Researcher: The target is a bacterial phosphoesterase, possibly a single domain of it: MRALVLSDTHGLLRPEVLALLPQAELVIHAGDVGKPEVLSALQQAATGPVHAVRGNVDTSSSLSDLPATELIEAGGRFLYLLHRLDDLDLSPQAAGIDAVIFGHTHRPEQRREGGVLYLNPGSVGPRRFSLPVACAWLDLPSLDVTPVHL

The starting design is an 82-residue minibinder: QSVDEEIERLIEELMRHQREGNEEESYRLIARAVKLSPESRRFRFKIGVSDDKVYYRIRDEETGRAYAGKVPLEEFEEELAK

Predicted complex (target, then binder):
Amino acid sequence: MRALVLSDTHGLLRPEVLALLPQAELVIHAGDVGKPEVLSALQQAATGPVHAVRGNVDTSSSLSDLPATELIEAGGRFLYLLHRLDDLDLSPQAAGIDAVIFGHTHRPEQRREGGVLYLNPGSVGPRRFSLPVACAWLDLPSLDVTPVHL
Amino acid sequence: QSVDEEIERLIEELMRHQREGNEEESYRLIARAVKLSPESRRFRFKIGVSDDKVYYRIRDEETGRAYAGKVPLEEFEEELAK
């Protein structure tokens, strides 16, 4: 199973992101969607489920109804989704969670600790000064991460 | 089909109370759900302990939904003993 992991669109849905969706069996958005039409367009173009959580800027209309956290079971793995890693309020190892997926910093990051993958795909929104425009492929059940720079 | 229906209702209330920070209702609800879990054909529970907390993960095998949270260990154990 192959998941497209993206975050921090801030109201921008890039054509390059849309072009990846036919290959994605699952889409995961780690928050700061920015505008409802971003999520609607992902849902319309996706071939599988789209999961999203609320980020700091997601305060109006249907975006305010997004959950703060989401636990996803996919490909035999449990993925815990939230926008800010600092808001993690449980032990992934004790809860049997295989990966924590987050955003917020716009900085791609992957590390493994105690058998848990911690993944920030970066941001596919407007380019910030020194940061890449990025998302990631997550392969399941292997938890292999393939960064995608746009 | 009373066990799985009851567990479903307990999970719905549990998730609401977890979001609202209602710790006492939360540990009562998860403890009751855990007591029923051996008879469930629909729900799979994982319980782990770290420090003074119980961490739970629940999978609904019919919908594919999953839930996680935490409650205080001592209070959870007291509820289980009732």

Where do they meet?

Modeller: The target site comprises strand residues L71, E73, F78 and Y80, helical A94 and A95, and loop residues D89, L90, S91, G96 and I97. The binder faces it with K46 on its first strand, Y55, R57 and R59 on its second, and A66 and K70 on its third. All structures and binding effects here are computed predictions, not experimental findings.

Researcher: Each round mutates the binder and is compared with the running best, initially the starting design. How does K46N+R57D fare?

Modeller: It is a poorer predicted binder. Binder K46 originally rests against target G96, while R57 lies on target F78 and hydrogen-bonds to the G96 backbone. The variant cannot be placed reliably. Both replacements are shorter and may fall short of those partners.

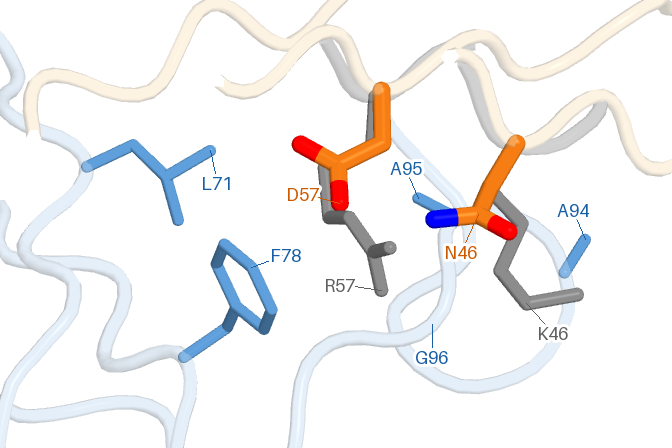
K46N+R57D overlaid on the earlier pose near target F78 and G96, with old side chains gray, new ones orange and target residues blue. Here and below, any dashes link polar atoms that lie close in one sampled model; the discussion ignores those that don't recur across predictions.

Researcher: What about Y67N+A68Y, on the third strand?

Modeller: Predicted binding is greatly reduced. Binder Y67 only grazes target L71, and A68 lightly meets L71, L90 and I97. No dependable complex emerges afterward. Tyrosine may be too bulky at 68, though losing the ring at 67 could also matter.

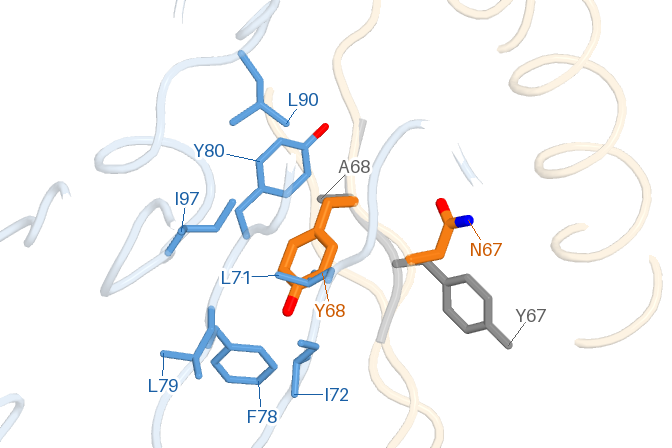
Y67N+A68Y laid onto the earlier pose beside target L71, Y80, L90 and I97.

Researcher: And R57V alone?

Modeller: It is strongly disfavored by the calculation. Arginine reaches both target F78 and the G96 backbone, whereas the valine variant has no clear placement. A short hydrocarbon side chain cannot donate that hydrogen bond and probably covers less of the ring.

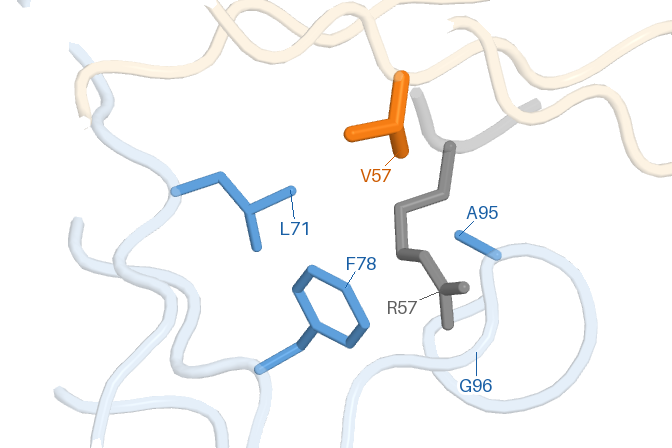
R57V with target L71, F78, A95 and G96.

Researcher: What does G48F+Y55M do?

Modeller: It underperforms badly in silico. Binder G48, on the first strand, just brushes target A94, while Y55 spreads across L90, S91, A94 and A95. The variant's binding mode is uncertain, so crowding at 48 and loss of the tyrosine ring both remain plausible causes.

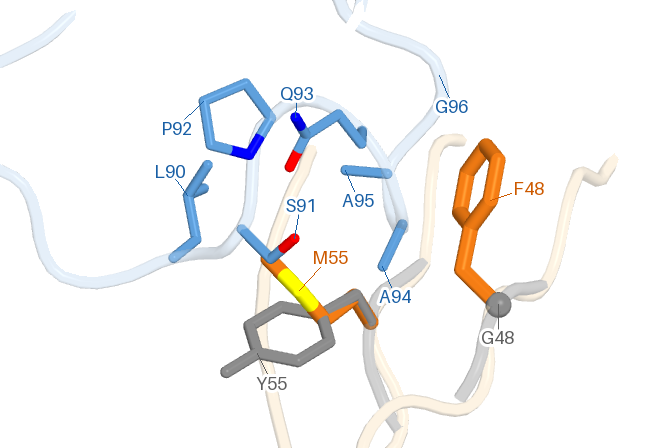
G48F+Y55M superimposed on the earlier pose, with target L90, S91, A94 and A95.

Researcher: How does the round with Y55T+K70R go?

Modeller: The pair is predicted to be very damaging. Beforehand, binder Y55 covers the patch around target L90 and A94, and K70 leans on D89 and hydrogen-bonds to its backbone. Afterward, no arrangement is trustworthy. Threonine offers much less packing surface than tyrosine, but arginine, despite keeping the charge, may share the blame.

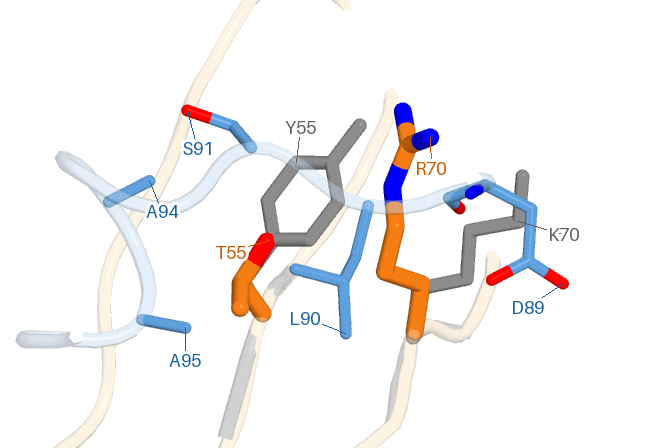
Y55T+K70R on the earlier pose, next to target D89, L90, A94 and A95.

Researcher: What happens with S2L+Y67W?

Modeller: Predicted binding is improved, and both mutations enter the running best. Binder position 2, in the first helix, has no lasting target contact either way, and W67 skims target L71 much as tyrosine does. The contacts do not explain the gain, and neither mutation can be credited alone.

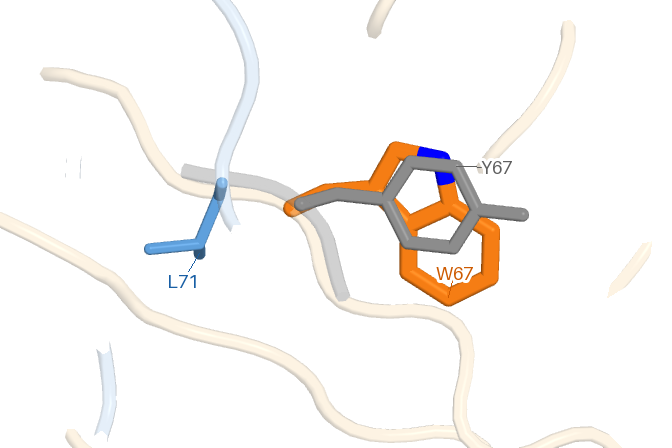
Y67W beside target L71.

Researcher: On that new background, what about G48V?

Modeller: It is a far poorer predicted binder. Glycine makes only glancing contact with target A94, yet with valine the binder has no convincing position. The strand may need to approach closely here, or to adopt a shape that suits glycine.

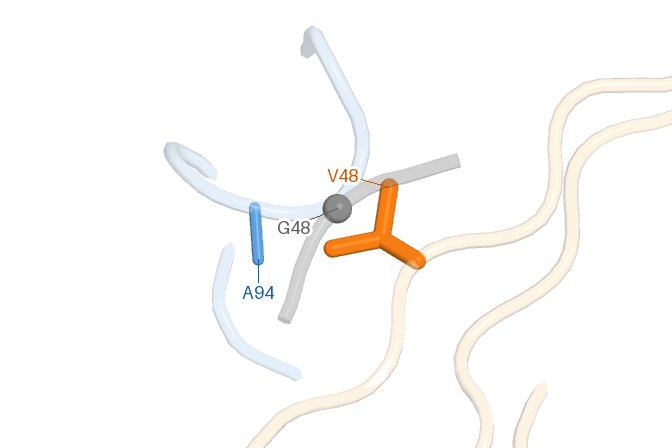
G48V next to target A94.

Researcher: And R57S+R59Y, both on the second strand?

Modeller: The calculation strongly disfavors them. Binder R57 engages target F78 and G96, while R59 lies against E73 and F78 and forms a salt bridge with E73. The variant's contacts cannot be assigned. Given R57V, shortening residue 57 could be enough, so tyrosine at 59 cannot be judged.

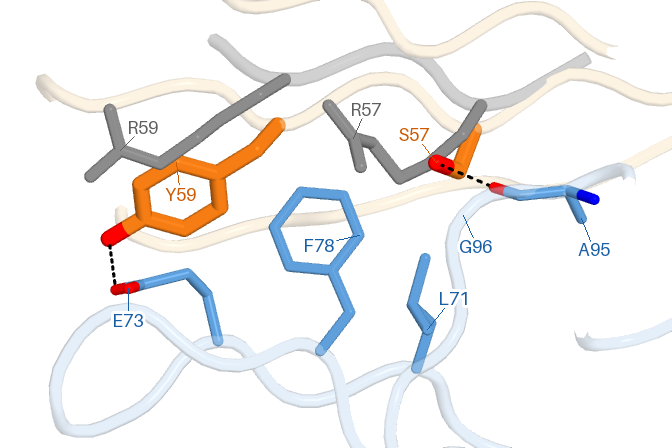
R57S+R59Y near target E73, F78 and G96.

Researcher: What does R57G+R59K give at the same positions?

Modeller: Predicted binding is sharply reduced. The arginines' contacts with target E73, F78 and G96 give way to an unresolved complex. Lysine could in principle still pair with E73, but glycine has no side chain to reach F78 or G96, making it the likelier culprit.

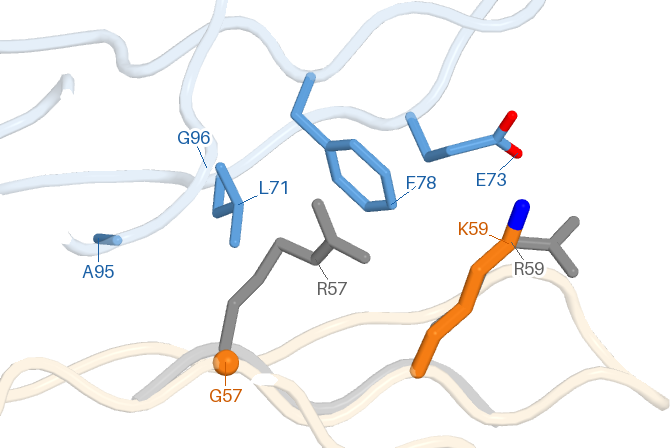
R57G+R59K overlaid on the earlier pose, with target E73, F78 and G96.

Researcher: How about G48F+R57S?

Modeller: It heavily underperforms in silico. Binder G48 sits lightly against target A94 and R57 spans F78 and G96, but the variant finds no reliable fit. Added bulk at one position and lost reach at the other may both contribute.

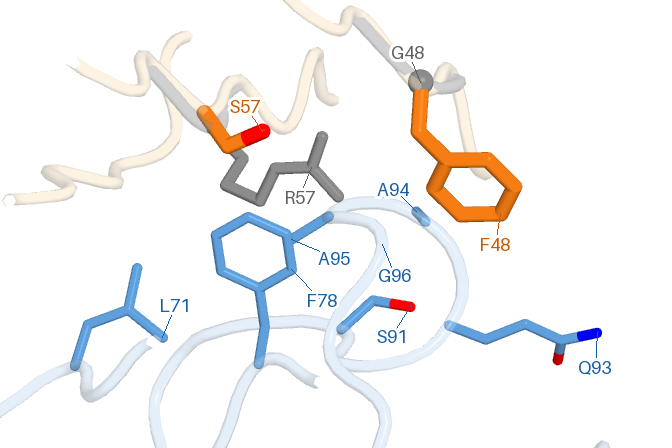
G48F+R57S laid onto the earlier pose near target F78, A94 and G96.

Researcher: What comes of R59F by itself?

Modeller: It is a much better predicted binder and becomes the running best. Phenylalanine keeps the packing against target E73 and F78 while giving up the salt bridge. Elsewhere, binder K70 stops packing against target D89. A rigid aromatic ring may suit F78 better than a flexible charged chain does, and surface salt bridges often contribute little because water competes for both charges.

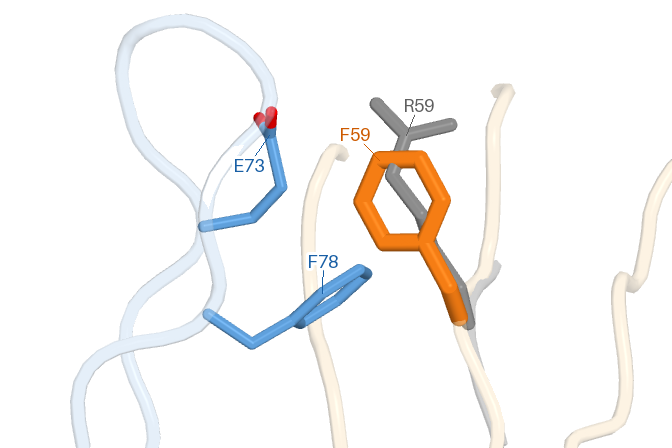
R59F with target E73 and F78.

Researcher: And I47L, on the first strand?

Modeller: It is predicted to be tolerated, with no real gain, so I47 stays. Either residue makes only faint contact with target A94, consistent with a swap between similar hydrophobic side chains that contribute little to the interface.

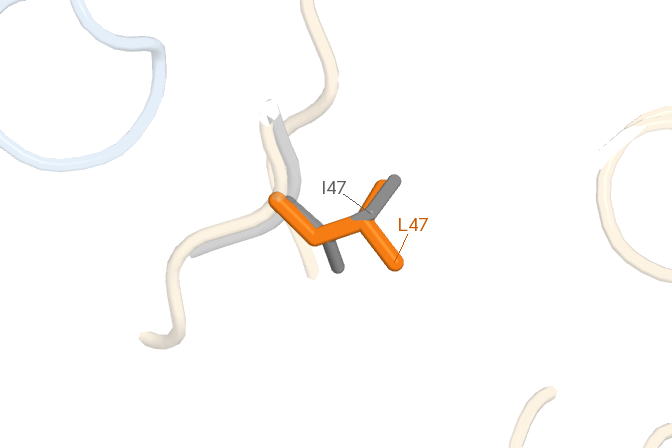
I47L, with no target residue near enough to draw.

Researcher: What about S50V, farther along that strand?

Modeller: Predicted binding is essentially unchanged, and the mutation is not kept. Serine and valine both just skirt target S91 and A94, suggesting that the hydroxyl is dispensable and that valine finds little to pack against.

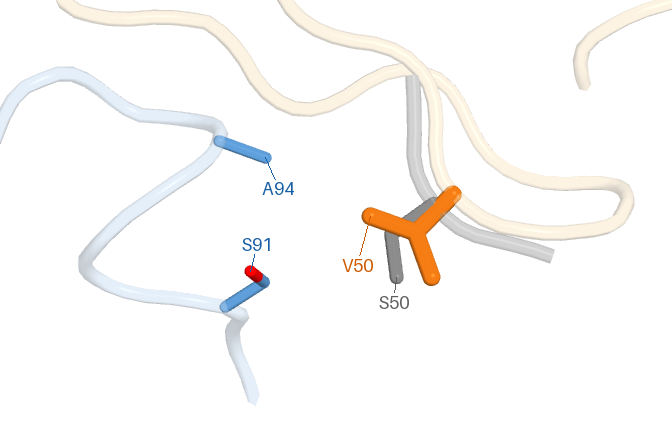
S50V beside target S91 and A94.

Researcher: How does Y56E+R57L compare?

Modeller: It is predicted to be highly damaging. In this running best, binder Y56 grazes target A95 and R57 rests on F78. The variant has no credible bound geometry. Leucine may not reproduce arginine's reach, and glutamate may destabilize the strand, but their effects cannot be separated.

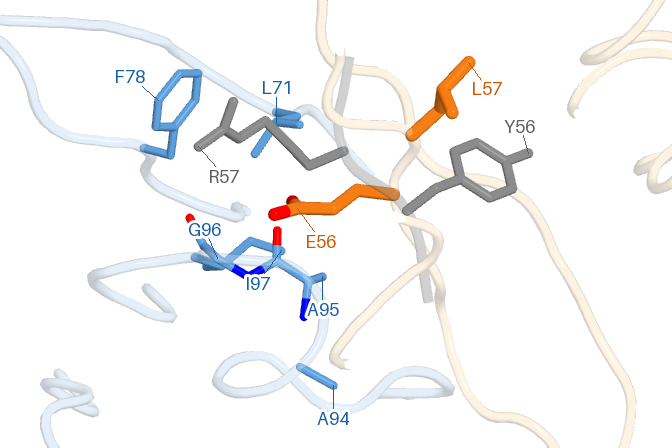
Y56E+R57L superimposed on the earlier pose, with target F78, A95 and G96.

Researcher: What does the round with A66W show?

Modeller: Predicted binding falls steeply. The binder's small third-strand alanine nestles against target L71 and F78, and with tryptophan the placement becomes uncertain. These neighbors are hydrophobic, but probably leave too little room for an indole ring.

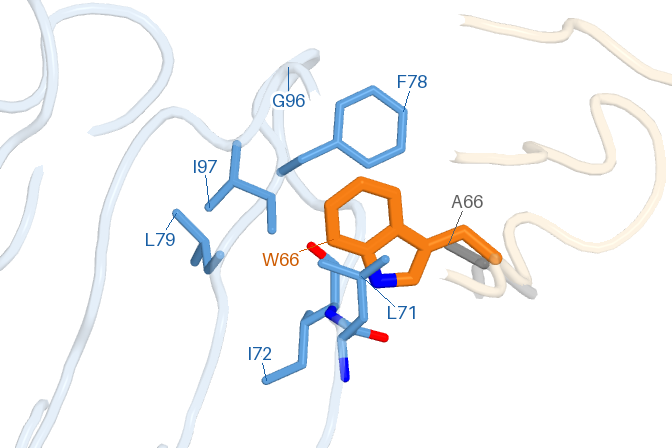
A66W on the earlier pose, near target L71 and F78.

Researcher: And I30F+S50K?

Modeller: It outperforms the running best in silico, so both mutations carry forward. Binder residue 30, in the second helix, has no persistent target contact before or after, and K50 touches target S91 and A94 as lightly as serine does. These contacts reveal neither the cause nor which mutation matters.

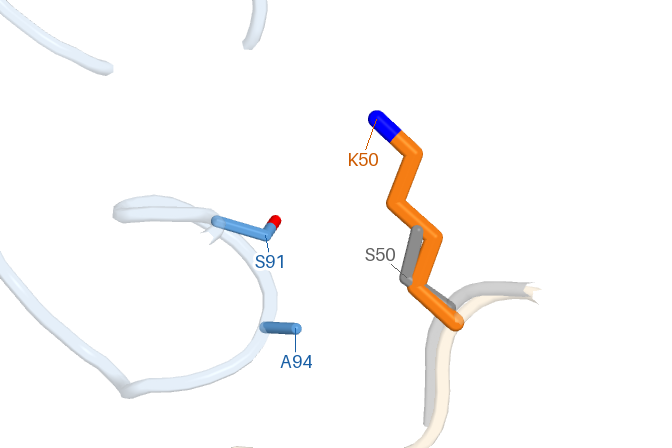
S50K with target S91 and A94.

Researcher: From there, what does G48T+Y56L do?

Modeller: It is a much poorer predicted binder. In the running best, binder G48 now makes a backbone-to-backbone hydrogen bond with target A94, and Y56 brushes A95. The variant cannot be positioned with confidence. Threonine may obstruct that close approach, as valine and phenylalanine might, although Y56L could contribute too.

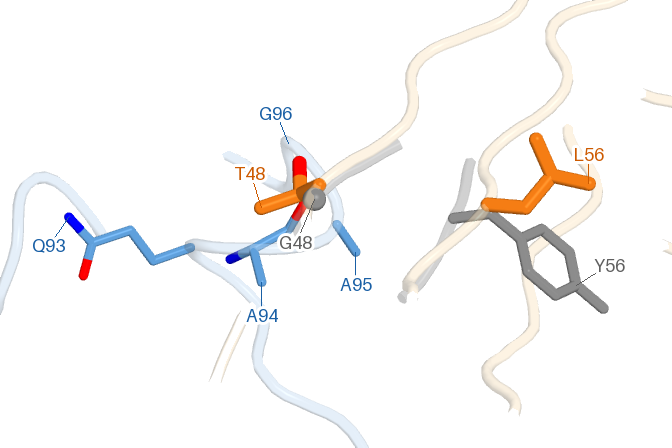
G48T+Y56L overlaid on the earlier pose beside target A94 and A95.

Researcher: What is the result for R57Q?

Modeller: It is heavily disfavored by the calculation. Binder R57 here lies across target L71 and F78 and hydrogen-bonds to the G96 backbone, while glutamine yields no well-defined complex. Glutamine can donate hydrogen bonds too, so arginine's length, charge or flat guanidinium group appears to matter.

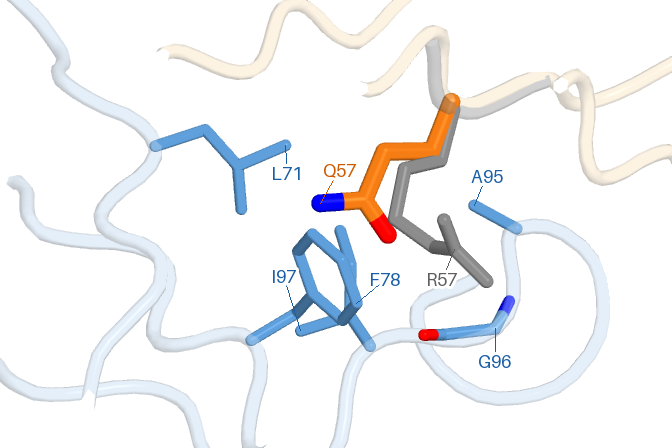
R57Q laid onto the earlier pose, with target L71, F78 and G96.

Researcher: How does Y55M+A68I fare?

Modeller: Predicted binding is reduced, so neither mutation is kept. Binder M55 retains tyrosine's partners, target L90, S91, A94 and A95. Where A68 only grazes target L71, Y80, L90 and I97, isoleucine presses against them and A95, and binder K50 gains packing with target S91. The added contacts do not explain the loss. Methionine may fit less well than a flat ring, or isoleucine may strain the interface.

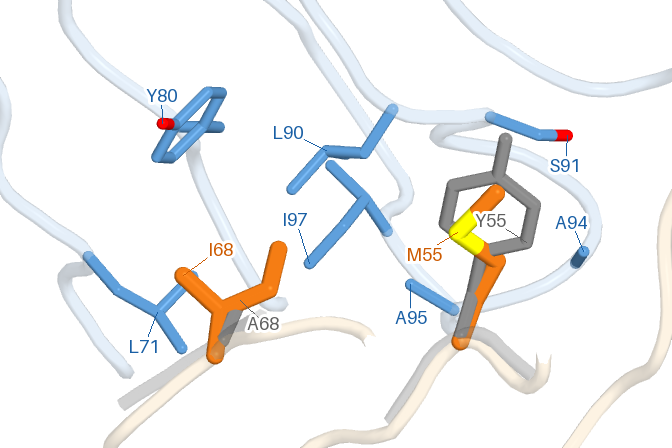
Y55M+A68I among target L71, Y80, L90, S91, A94, A95 and I97.

Researcher: Which design is best overall?

Modeller: The one carrying S2L+I30F+S50K+R59F+Y67W, a far better predicted binder than the start, with a confidently modelled interface: QLVDEEIERLIEELMRHQREGNEEESYRLFARAVKLSPESRRFRFKIGVKDDKVYYRIFDEETGRAWAGKVPLEEFEEELAK

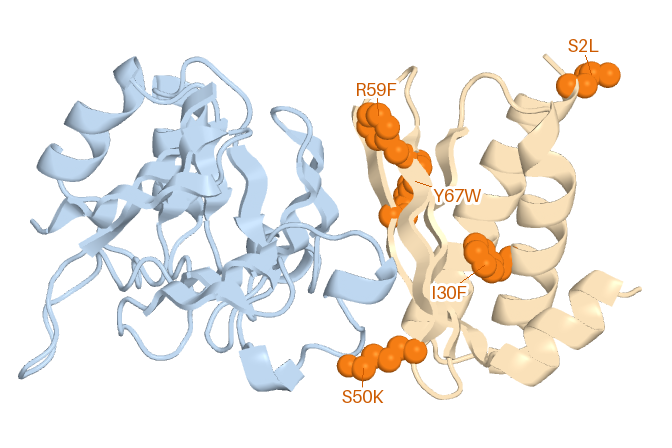
The final complex, with the target pale blue, the binder pale orange and side chains that differ from the start as orange spheres.

Researcher: What does this target want from a binder?

Modeller: The predictions favor a sheet lying close against the target's hydrophobic surface and hydrogen-bonding to its exposed backbone. On the binder, they favor phenylalanine at 59, against target E73 and F78, and arginine at 57, reaching over L71 and F78 to the G96 backbone. R59F is the only gain traceable to a single mutation, and every variant lacking R57 underperforms in silico.

They also favor glycine at binder position 48, beside the target A94 backbone, and a small residue like alanine at 66, against L71 and F78. Binder Y55 covers target L90, S91, A94 and A95, K46 meets G96, and K70 bonds to the D89 backbone, though the case for keeping these rests on paired mutations. Binder positions 47 and 50 appear more permissive, while S2L+Y67W and I30F+S50K are favored as pairs for unclear reasons.

The calculations argue against shortening binder residue 57, enlarging 48 or putting a bulky ring at 66 and, less certainly, against replacing Y55 or Y56 or enlarging A68. Here, extra contacts or a salt bridge do not by themselves make a better predicted binder.